Q: The target is a transcriptional regulator SbtR-like C-terminal domain-containing protein from Actinomycetes.

Target sequence: MAPSPCFATREALVDALAVWVTQRFAAAVEAAHPDTAPPLVALYQTTANVLGVKVGWGFAMSQATSADPEVARVHGEVRDTCERLFRRARDAGVLRADVDIAWTRRVYYALIHEAAQNRDEKDADALATLVVDTLLRGAGTPHPDRL

Starting minibinder: SMSKREQKNYFRDEYNALKEALRALGVSEKGVKEFDQKVKDFLESKGVDVSDPSLTTEQLISKAVDQFNDKELGELYDGQLDLFLEVYEENQ

Computed backbone of the complex, before any changes:
Amino acid sequence: MAPSPCFATREALVDALAVWVTQRFAAAVEAAHPDTAPPLVALYQTTANVLGVKVGWGFAMSQATSADPEVARVHGEVRDTCERLFRRARDAGVLRADVDIAWTRRVYYALIHEAAQNRDEKDADALATLVVDTLLRGAGTPHPDRL
Amino acid sequence: SMSKREQKNYFRDEYNALKEALRALGVSEKGVKEFDQKVKDFLESKGVDVSDPSLTTEQLISKAVDQFNDKELGELYDGQLDLFLEVYEENQ
Repeated sequence: MAPSPCFATREALVDALAVWVTQRFAAAVEAAHPDTAPPLVALYQTTANVLGVKVGWGFAMSQATSADPEVARVHGEVRDTCERLFRRARDAGVLRADVDIAWTRRVYYALIHEAAQNRDEKDADALATLVVDTLLRGAGTPHPDRL
Repeated sequence: SMSKREQKNYFRDEYNALKEALRALGVSEKGVKEFDQKVKDFLESKGVDVSDPSLTTEQLISKAVDQFNDKELGELYDGQLDLFLEVYEENQ
């Protein structure tokens, strides 16, 4: 356990909590070995790990823009890791060759946010399956009006 | 703006994050139970019926979110942080 910190204000407490929770999410992502595991396995496992973090999901997500630069930096590292995983998935044929990686990540984040609202009804593995299956089946192409 | 479902998850996440933070900082389970009771007492002070022993604190928070206006939701956010600080300082 770390030495006994002193929290002078609610803001100091909130900042410390935001850093701590953000690091929990980053650790959950890294535990899925997103740079080395087979892309589809890594995608399911990353998703399940993130949805299994029991503390602070909504709190951490809401603090990304109002919090300490350390929070922003760790979120950026997670975002970069996610985009690398999607590039690996595209190269392996798991995602279509024509997908926009940044758009795919934003959709993925939206799906995770929605799935997190149902954590009291389904376990993390079931929600991860729903998220990844929805993502991989896609609602359409990035530019359907150009066909 | 957040839906009621999103608000319920947000305030339950705050409660759970604060409980886990007390544990990580070395507060005993007695202190964590004290935090839990203080949250229930706070909800009761704001008009939430906490008398049903079958309801968990998470369920009581969800009930509170259903009945609270924006001002009361702000008070819940600040209140949980204040209660954390009280328990943490008592365990120094």

A: All structures and outcomes here are computed predictions, unconfirmed by experiment.

Q: Binder R5 pairs with target E114 and touches Q117, Y77 grazes the target, and L81 and F84 together cover target F7, R10, L13 and V14. Is binding preserved in the R5→Q/Y77→F/L81→I/F84→I candidate?

A: No, predicted binding is greatly reduced, with no reliable pose. The isoleucines may fit the hydrophobic patch poorly, but no single substitution can be blamed.

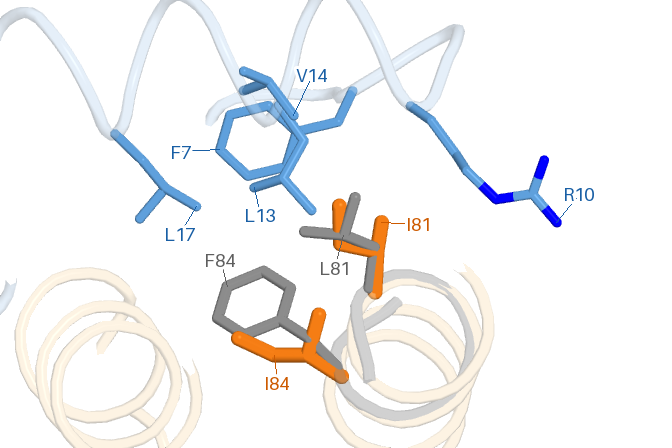
L81→I/F84→I laid onto the starting pose near target F7, L13 and V14, with old side chains gray, new ones orange and target residues blue. Here and below, any dashes link polar atoms that lie close in one sampled model; the text counts only contacts that most of the models share.

Q: Binder A17, in helix 1, touches target V55. Is A17→I likely to strengthen binding?

A: Yes, that is the prediction, and this becomes the best design so far. The isoleucine reaches target V21, probably filling hydrophobic space that alanine leaves empty.

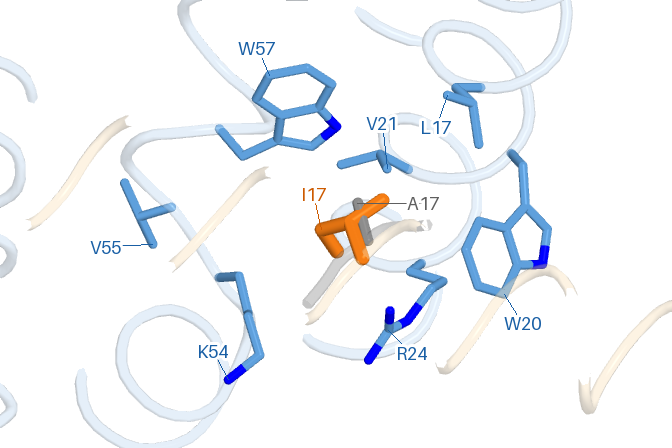
A17→I among target L17, W20, V21 and V55.

Q: Binder R12 pairs with target D120, while Y88 rests on target F7 and hydrogen-bonds to the P5 backbone. Does R12→Y/Y88→L compromise recognition?

A: Yes, predicted recognition is severely compromised. The new tyrosine meets target R119, but the salt bridge is gone and the leucine makes no lasting contact. Binder L25 and F84 also lose target F7, suggesting that the grip on that loop loosens.

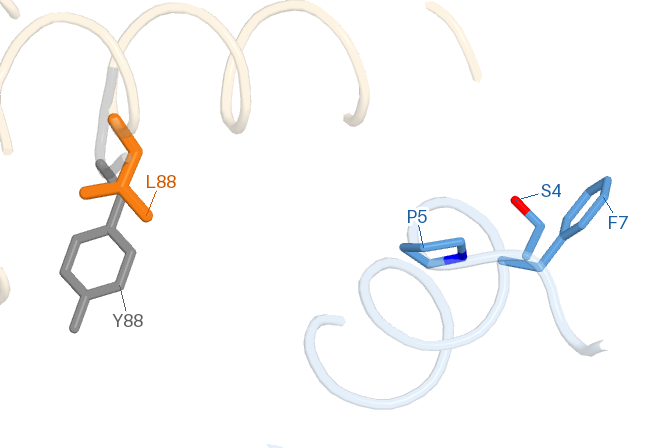
Y88→L beside target S4, P5 and F7.

Q: Binder A21 touches target W20, and D78 forms a salt bridge with target R10. What would you expect from A21→F/D78→Y?

A: Expect stronger binding, probably; both substitutions carry forward. The phenylalanine nestles among target F7, L13, A16, L17 and W20, while the tyrosine lies against R10 without the salt bridge. Filling that hydrophobic pocket is a plausible reason, though the two effects are not separated.

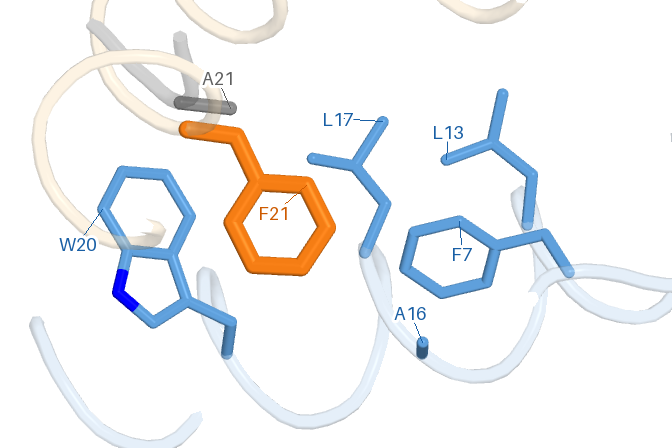
A21→F among target F7, L13, A16, L17 and W20.

Q: Binder L81, in helix 4, sits against target L13 and V14. Is binding preserved with L81→Q?

A: No, it's predicted to fall. Glutamine touches target R10 and L13 but loses V14, and its polar amide probably suits this nonpolar surface less well.

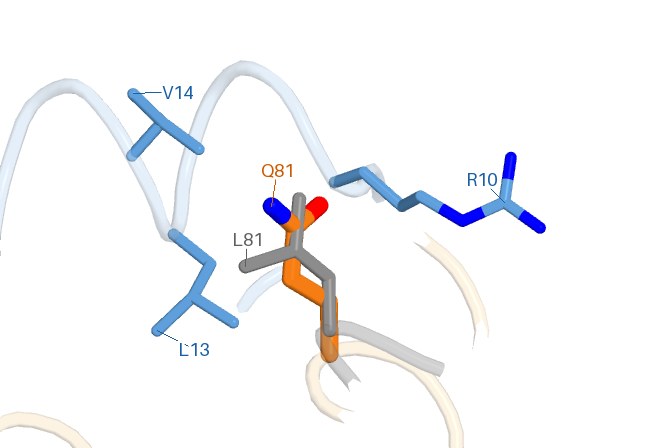
L81→Q near target R10, L13 and V14.

Q: Binder F21 fills the pocket, and F84 contacts target F7 and L13. Is F21→V/F84→W likely to strengthen binding?

A: No, it is predicted to weaken it greatly, and no dependable pose emerges. Valine may underfill the pocket while tryptophan crowds its edge.

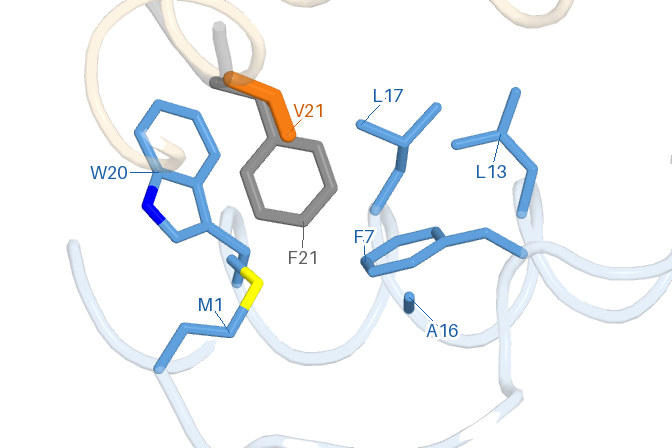
F21→V with target F7, L13, L17 and W20.

Q: Binder I17 now contacts target L17, V21, V55 and F59, and Y78 lies on target R10. Does I17→A/Y78→L compromise recognition?

A: Yes, modelled recognition suffers. Alanine retains only target L17, whereas the new leucine still meets R10. Lost packing at binder position 17 is the likely cause, consistent with the earlier gain from isoleucine alone.

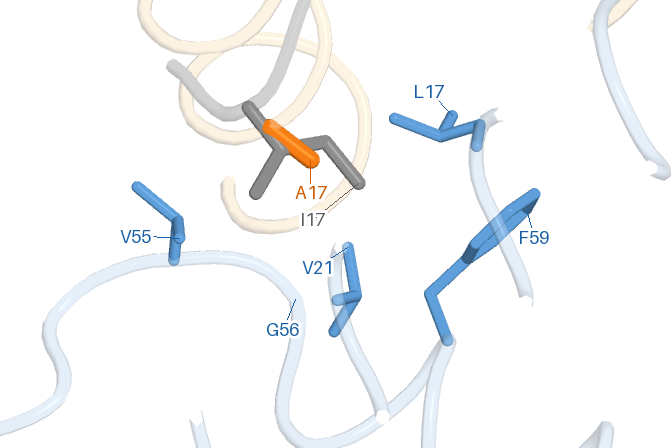
I17→A near target L17, V21, V55 and F59.

Q: Binder N16 touches target V55, I17 and F21 occupy the hydrophobic centre, and Y88 holds target P5 and F7. What would you expect from N16→R/I17→K/F21→N/Y88→M?

A: Expect much weaker binding. The binder cannot be placed with confidence, so its new contacts are unknown. Burying charged and polar groups in the centre is probably costly, and methionine lacks tyrosine's hydrogen-bonding hydroxyl.

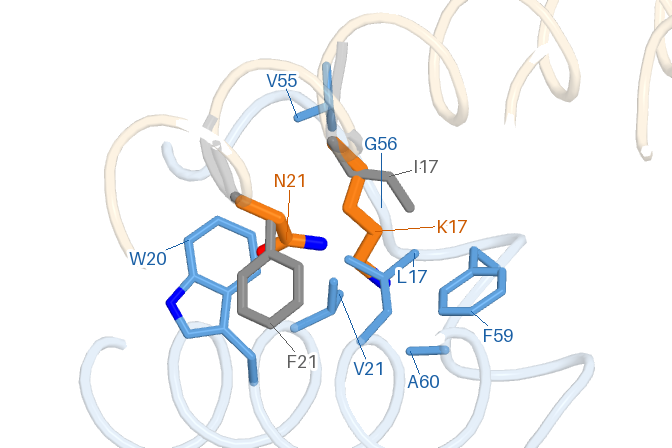
F21→N/I17→K laid onto the earlier pose near target L17, W20, V21 and V55.

Q: Binder D13 touches target V55 and pairs with R119, while Y78 rests on target R10. Is binding preserved in the D13→K/Y78→F candidate?

A: No, predicted binding drops sharply. Phenylalanine keeps the R10 contact, but lysine trades the salt bridge for a hydrogen bond to the target's A116 backbone. Placing a positive charge near R119 seems the likelier problem.

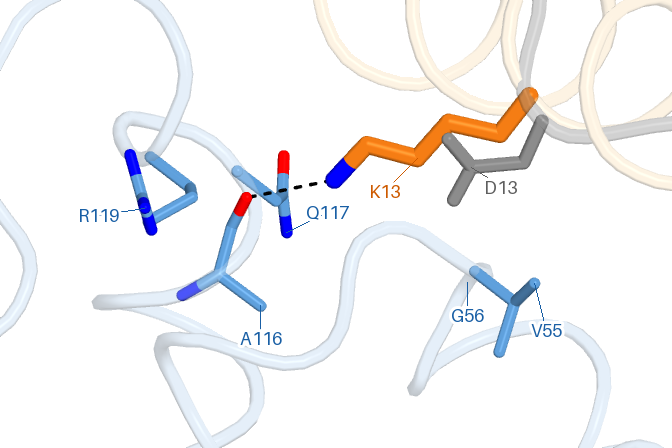
D13→K near target V55, A116 and R119.

Q: Binder A24 lies against target W20. Is A24→R likely to strengthen binding?

A: No, the prediction is weaker binding. Arginine still meets W20, and binder Y10, D13 and I17 even gain contacts, so the contacts don't explain the decline.

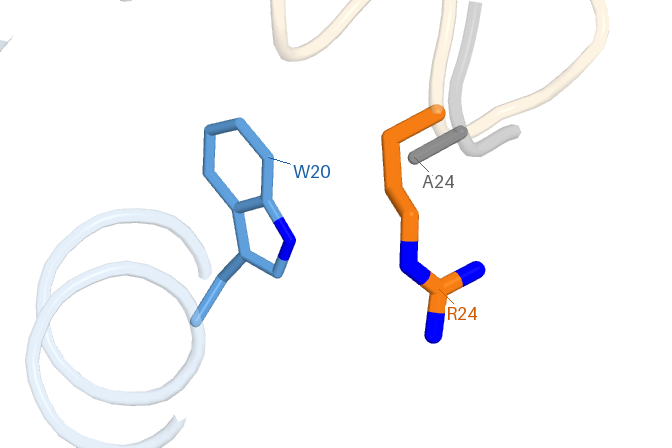
A24→R beside target W20.

Q: Binder I17 spans target L17, V21, V55 and F59. Does I17→L compromise recognition?

A: No, predicted recognition is essentially unaffected, and isoleucine stays. The leucine gives up target L17, adds G56 and keeps the rest, suggesting that hydrophobic bulk matters more here than exact branching.

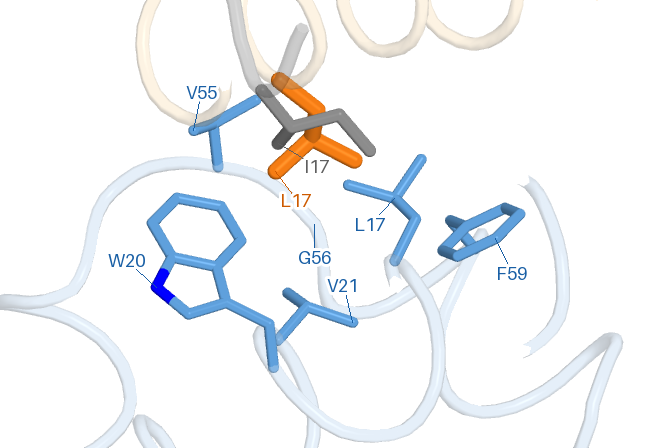
I17→L among target L17, V21, V55, G56 and F59.

Q: Binder L25 covers target P5 and F7, and L81 covers target L13 and V14. What would you expect from L25→S/L81→K?

A: Expect weaker binding, likely. Serine only brushes the loop, while lysine keeps leucine's partners but brings a charge to a nonpolar patch. Either could account for the loss.

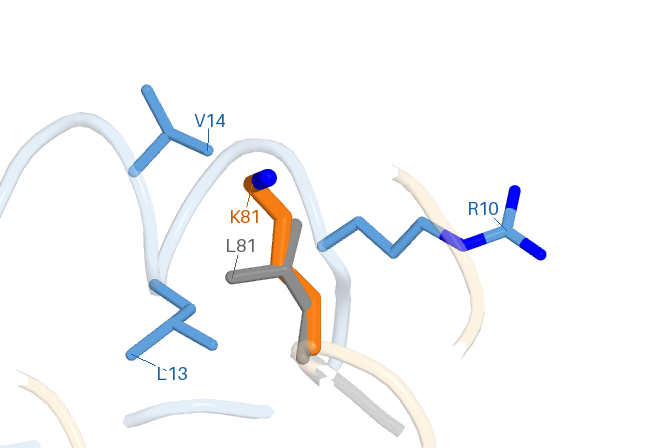
L81→K near target R10, L13 and V14.

Q: Binder E14 in helix 1, E44 in helix 2, and E72 and E89 in helix 4 have no stable target contacts. Is binding preserved with E14→L/E44→K/E72→Q/E89→K?

A: Preserved and improved, the prediction says, and all four join the best design so far. The leucine reaches target F59, while the other three still make no consistent contact. Binder Y10 gains target G58 and F59, and D13 hydrogen-bonds to the target's G56 backbone. Better packing may help, as may reduced negative charge, but no substitution is isolated.

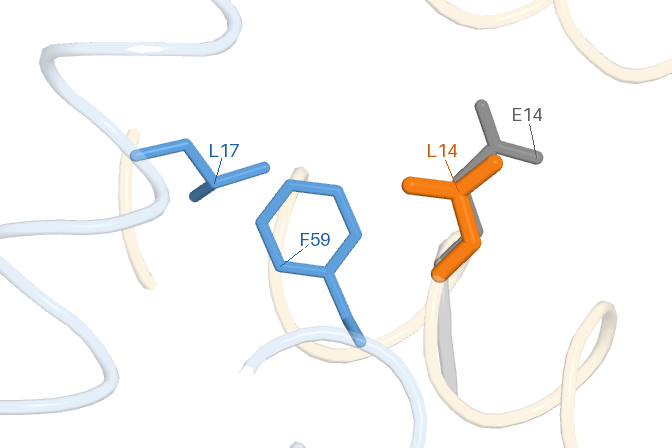
E14→L near target L17 and F59.

Q: Binder R5 pairs with target E114 and hydrogen-bonds to N118 and the Q117 backbone, while R12 pairs with target D120. Is R5→Q/R12→E likely to strengthen binding?

A: No, it's predicted to be neutral and is not kept. Neither new residue holds a target contact. These peripheral salt bridges may add little because water competes for the charges.

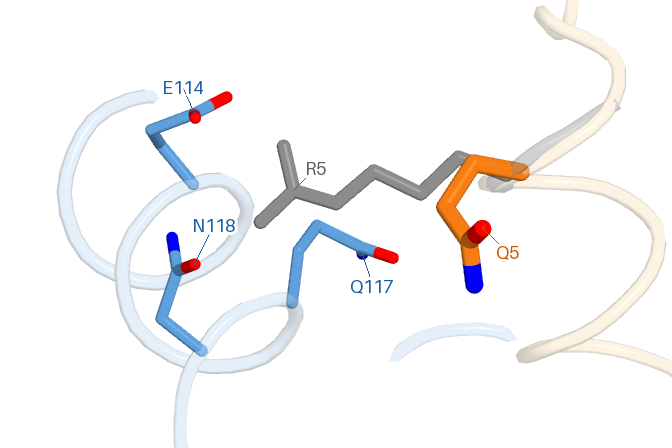
R5→Q near target E114, Q117 and N118.

Q: Binder D13 engages target V55, G56 and R119, and F21 sits in the pocket beside target W20. Does D13→Q/F21→K compromise recognition?

A: Yes, severely in the prediction, which yields no trustworthy pose. Glutamine cannot form the salt bridge, and lysine would put a charge in the hydrophobic pocket; both may contribute.

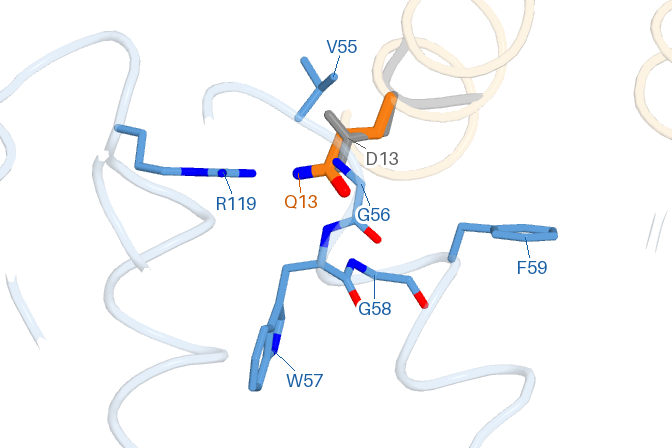
D13→Q laid onto the earlier pose near target V55, G56 and R119.

Q: Binder E6 only skims target H113 and Q117, as Y77 does target V14 and F59. What would you expect from E6→Y/Y77→M?

A: Expect roughly unchanged binding, so neither is adopted. The tyrosine lies against target H113 and Q117 and hydrogen-bonds to E114, while methionine finds no regular partner. The added contacts bring no evident net benefit.

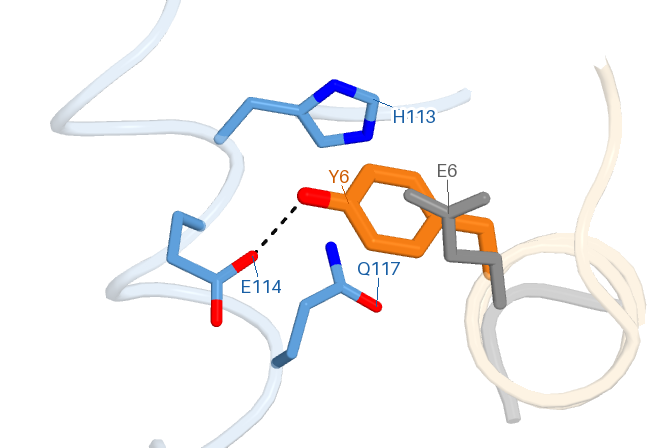
E6→Y beside target H113, E114 and Q117.

Q: Binder R12 pairs with target D120, and F21 contacts target F7, L13, A16, L17 and W20. Is binding preserved in the R12→P/F21→V candidate?

A: No, computed binding is reduced. Proline loses the salt bridge, and valine reaches only target L17 and W20. Since that bridge seemed dispensable earlier, an underfilled pocket or proline's strain on helix 1 is more plausible.

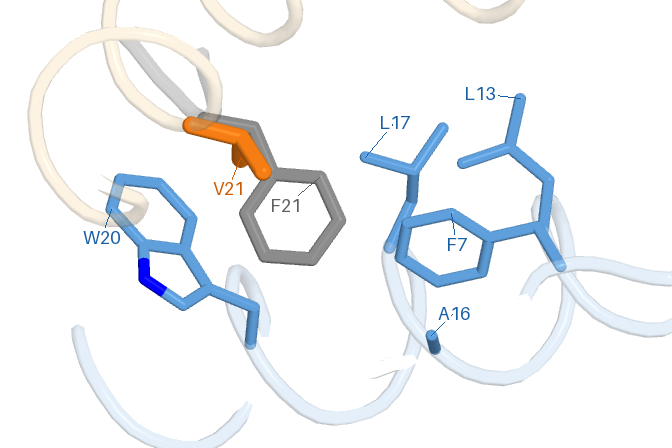
F21→V among target F7, L13, A16, L17 and W20.

Q: Binder E20, F21 and A24 all touch target W20, E20 also pairs with target R24, and K89 has no stable contact. Is E20→Y/F21→I/A24→G/K89→R likely to strengthen binding?

A: No, it is expected to weaken it greatly. Tyrosine meets target W20 and R24 without a salt bridge, isoleucine reaches only target L17 and W20, and neither glycine nor the new arginine holds a contact. Poorer pocket filling, the lost charge pair and a more flexible helix could all contribute.

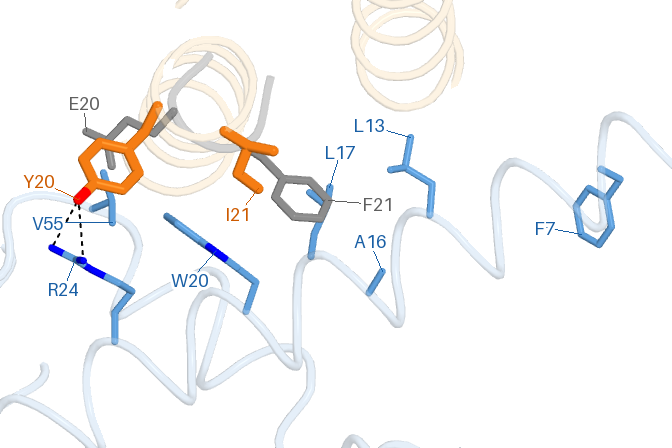
F21→I/E20→Y near target F7, L17, W20 and R24.

Q: Which design is best overall?

A: The one carrying E14→L/A17→I/A21→F/E44→K/E72→Q/D78→Y/E89→K. Its predicted binding is far better than the starting design's, and its interface is modelled with confidence.

Final sequence: SMSKREQKNYFRDLYNILKEFLRALGVSEKGVKEFDQKVKDFLKSKGVDVSDPSLTTEQLISKAVDQFNDKQLGELYYGQLDLFLEVYKENQ

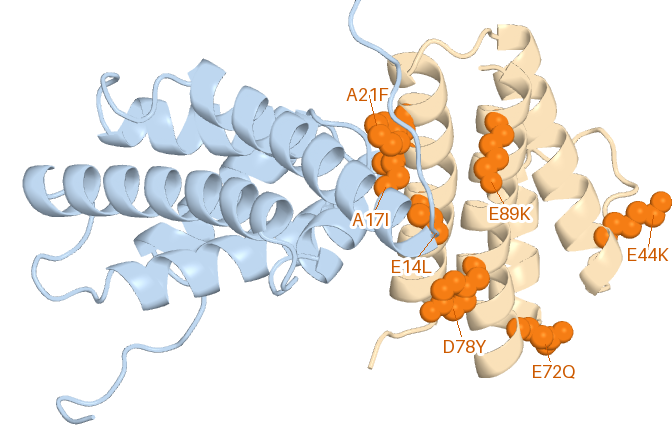
The whole final complex, with the target pale blue, the binder pale orange and side chains that differ from the start as orange spheres.

Q: What does this target want from a binder?

A: The predictions favor a hydrophobic face built from helices 1 and 4. At its centre, binder position 17 suits isoleucine or leucine against target V21, V55 and F59, and position 21 suits phenylalanine in the pocket between target F7 and W20. Leucine is favored at 81 and alanine over arginine at 24.

Grouped substitutions give less direct support for binder L14 against target F59, for binder L25, F84 and Y88 around the target's P5 and F7 loop, and for an acidic side chain at 13 facing target R119. The outer salt bridges from binder positions 5 and 12 look dispensable.

The predictions argue against shrinking the central side chains, putting polar or charged groups at 17, 21 or 81, and reversing the charge at 13.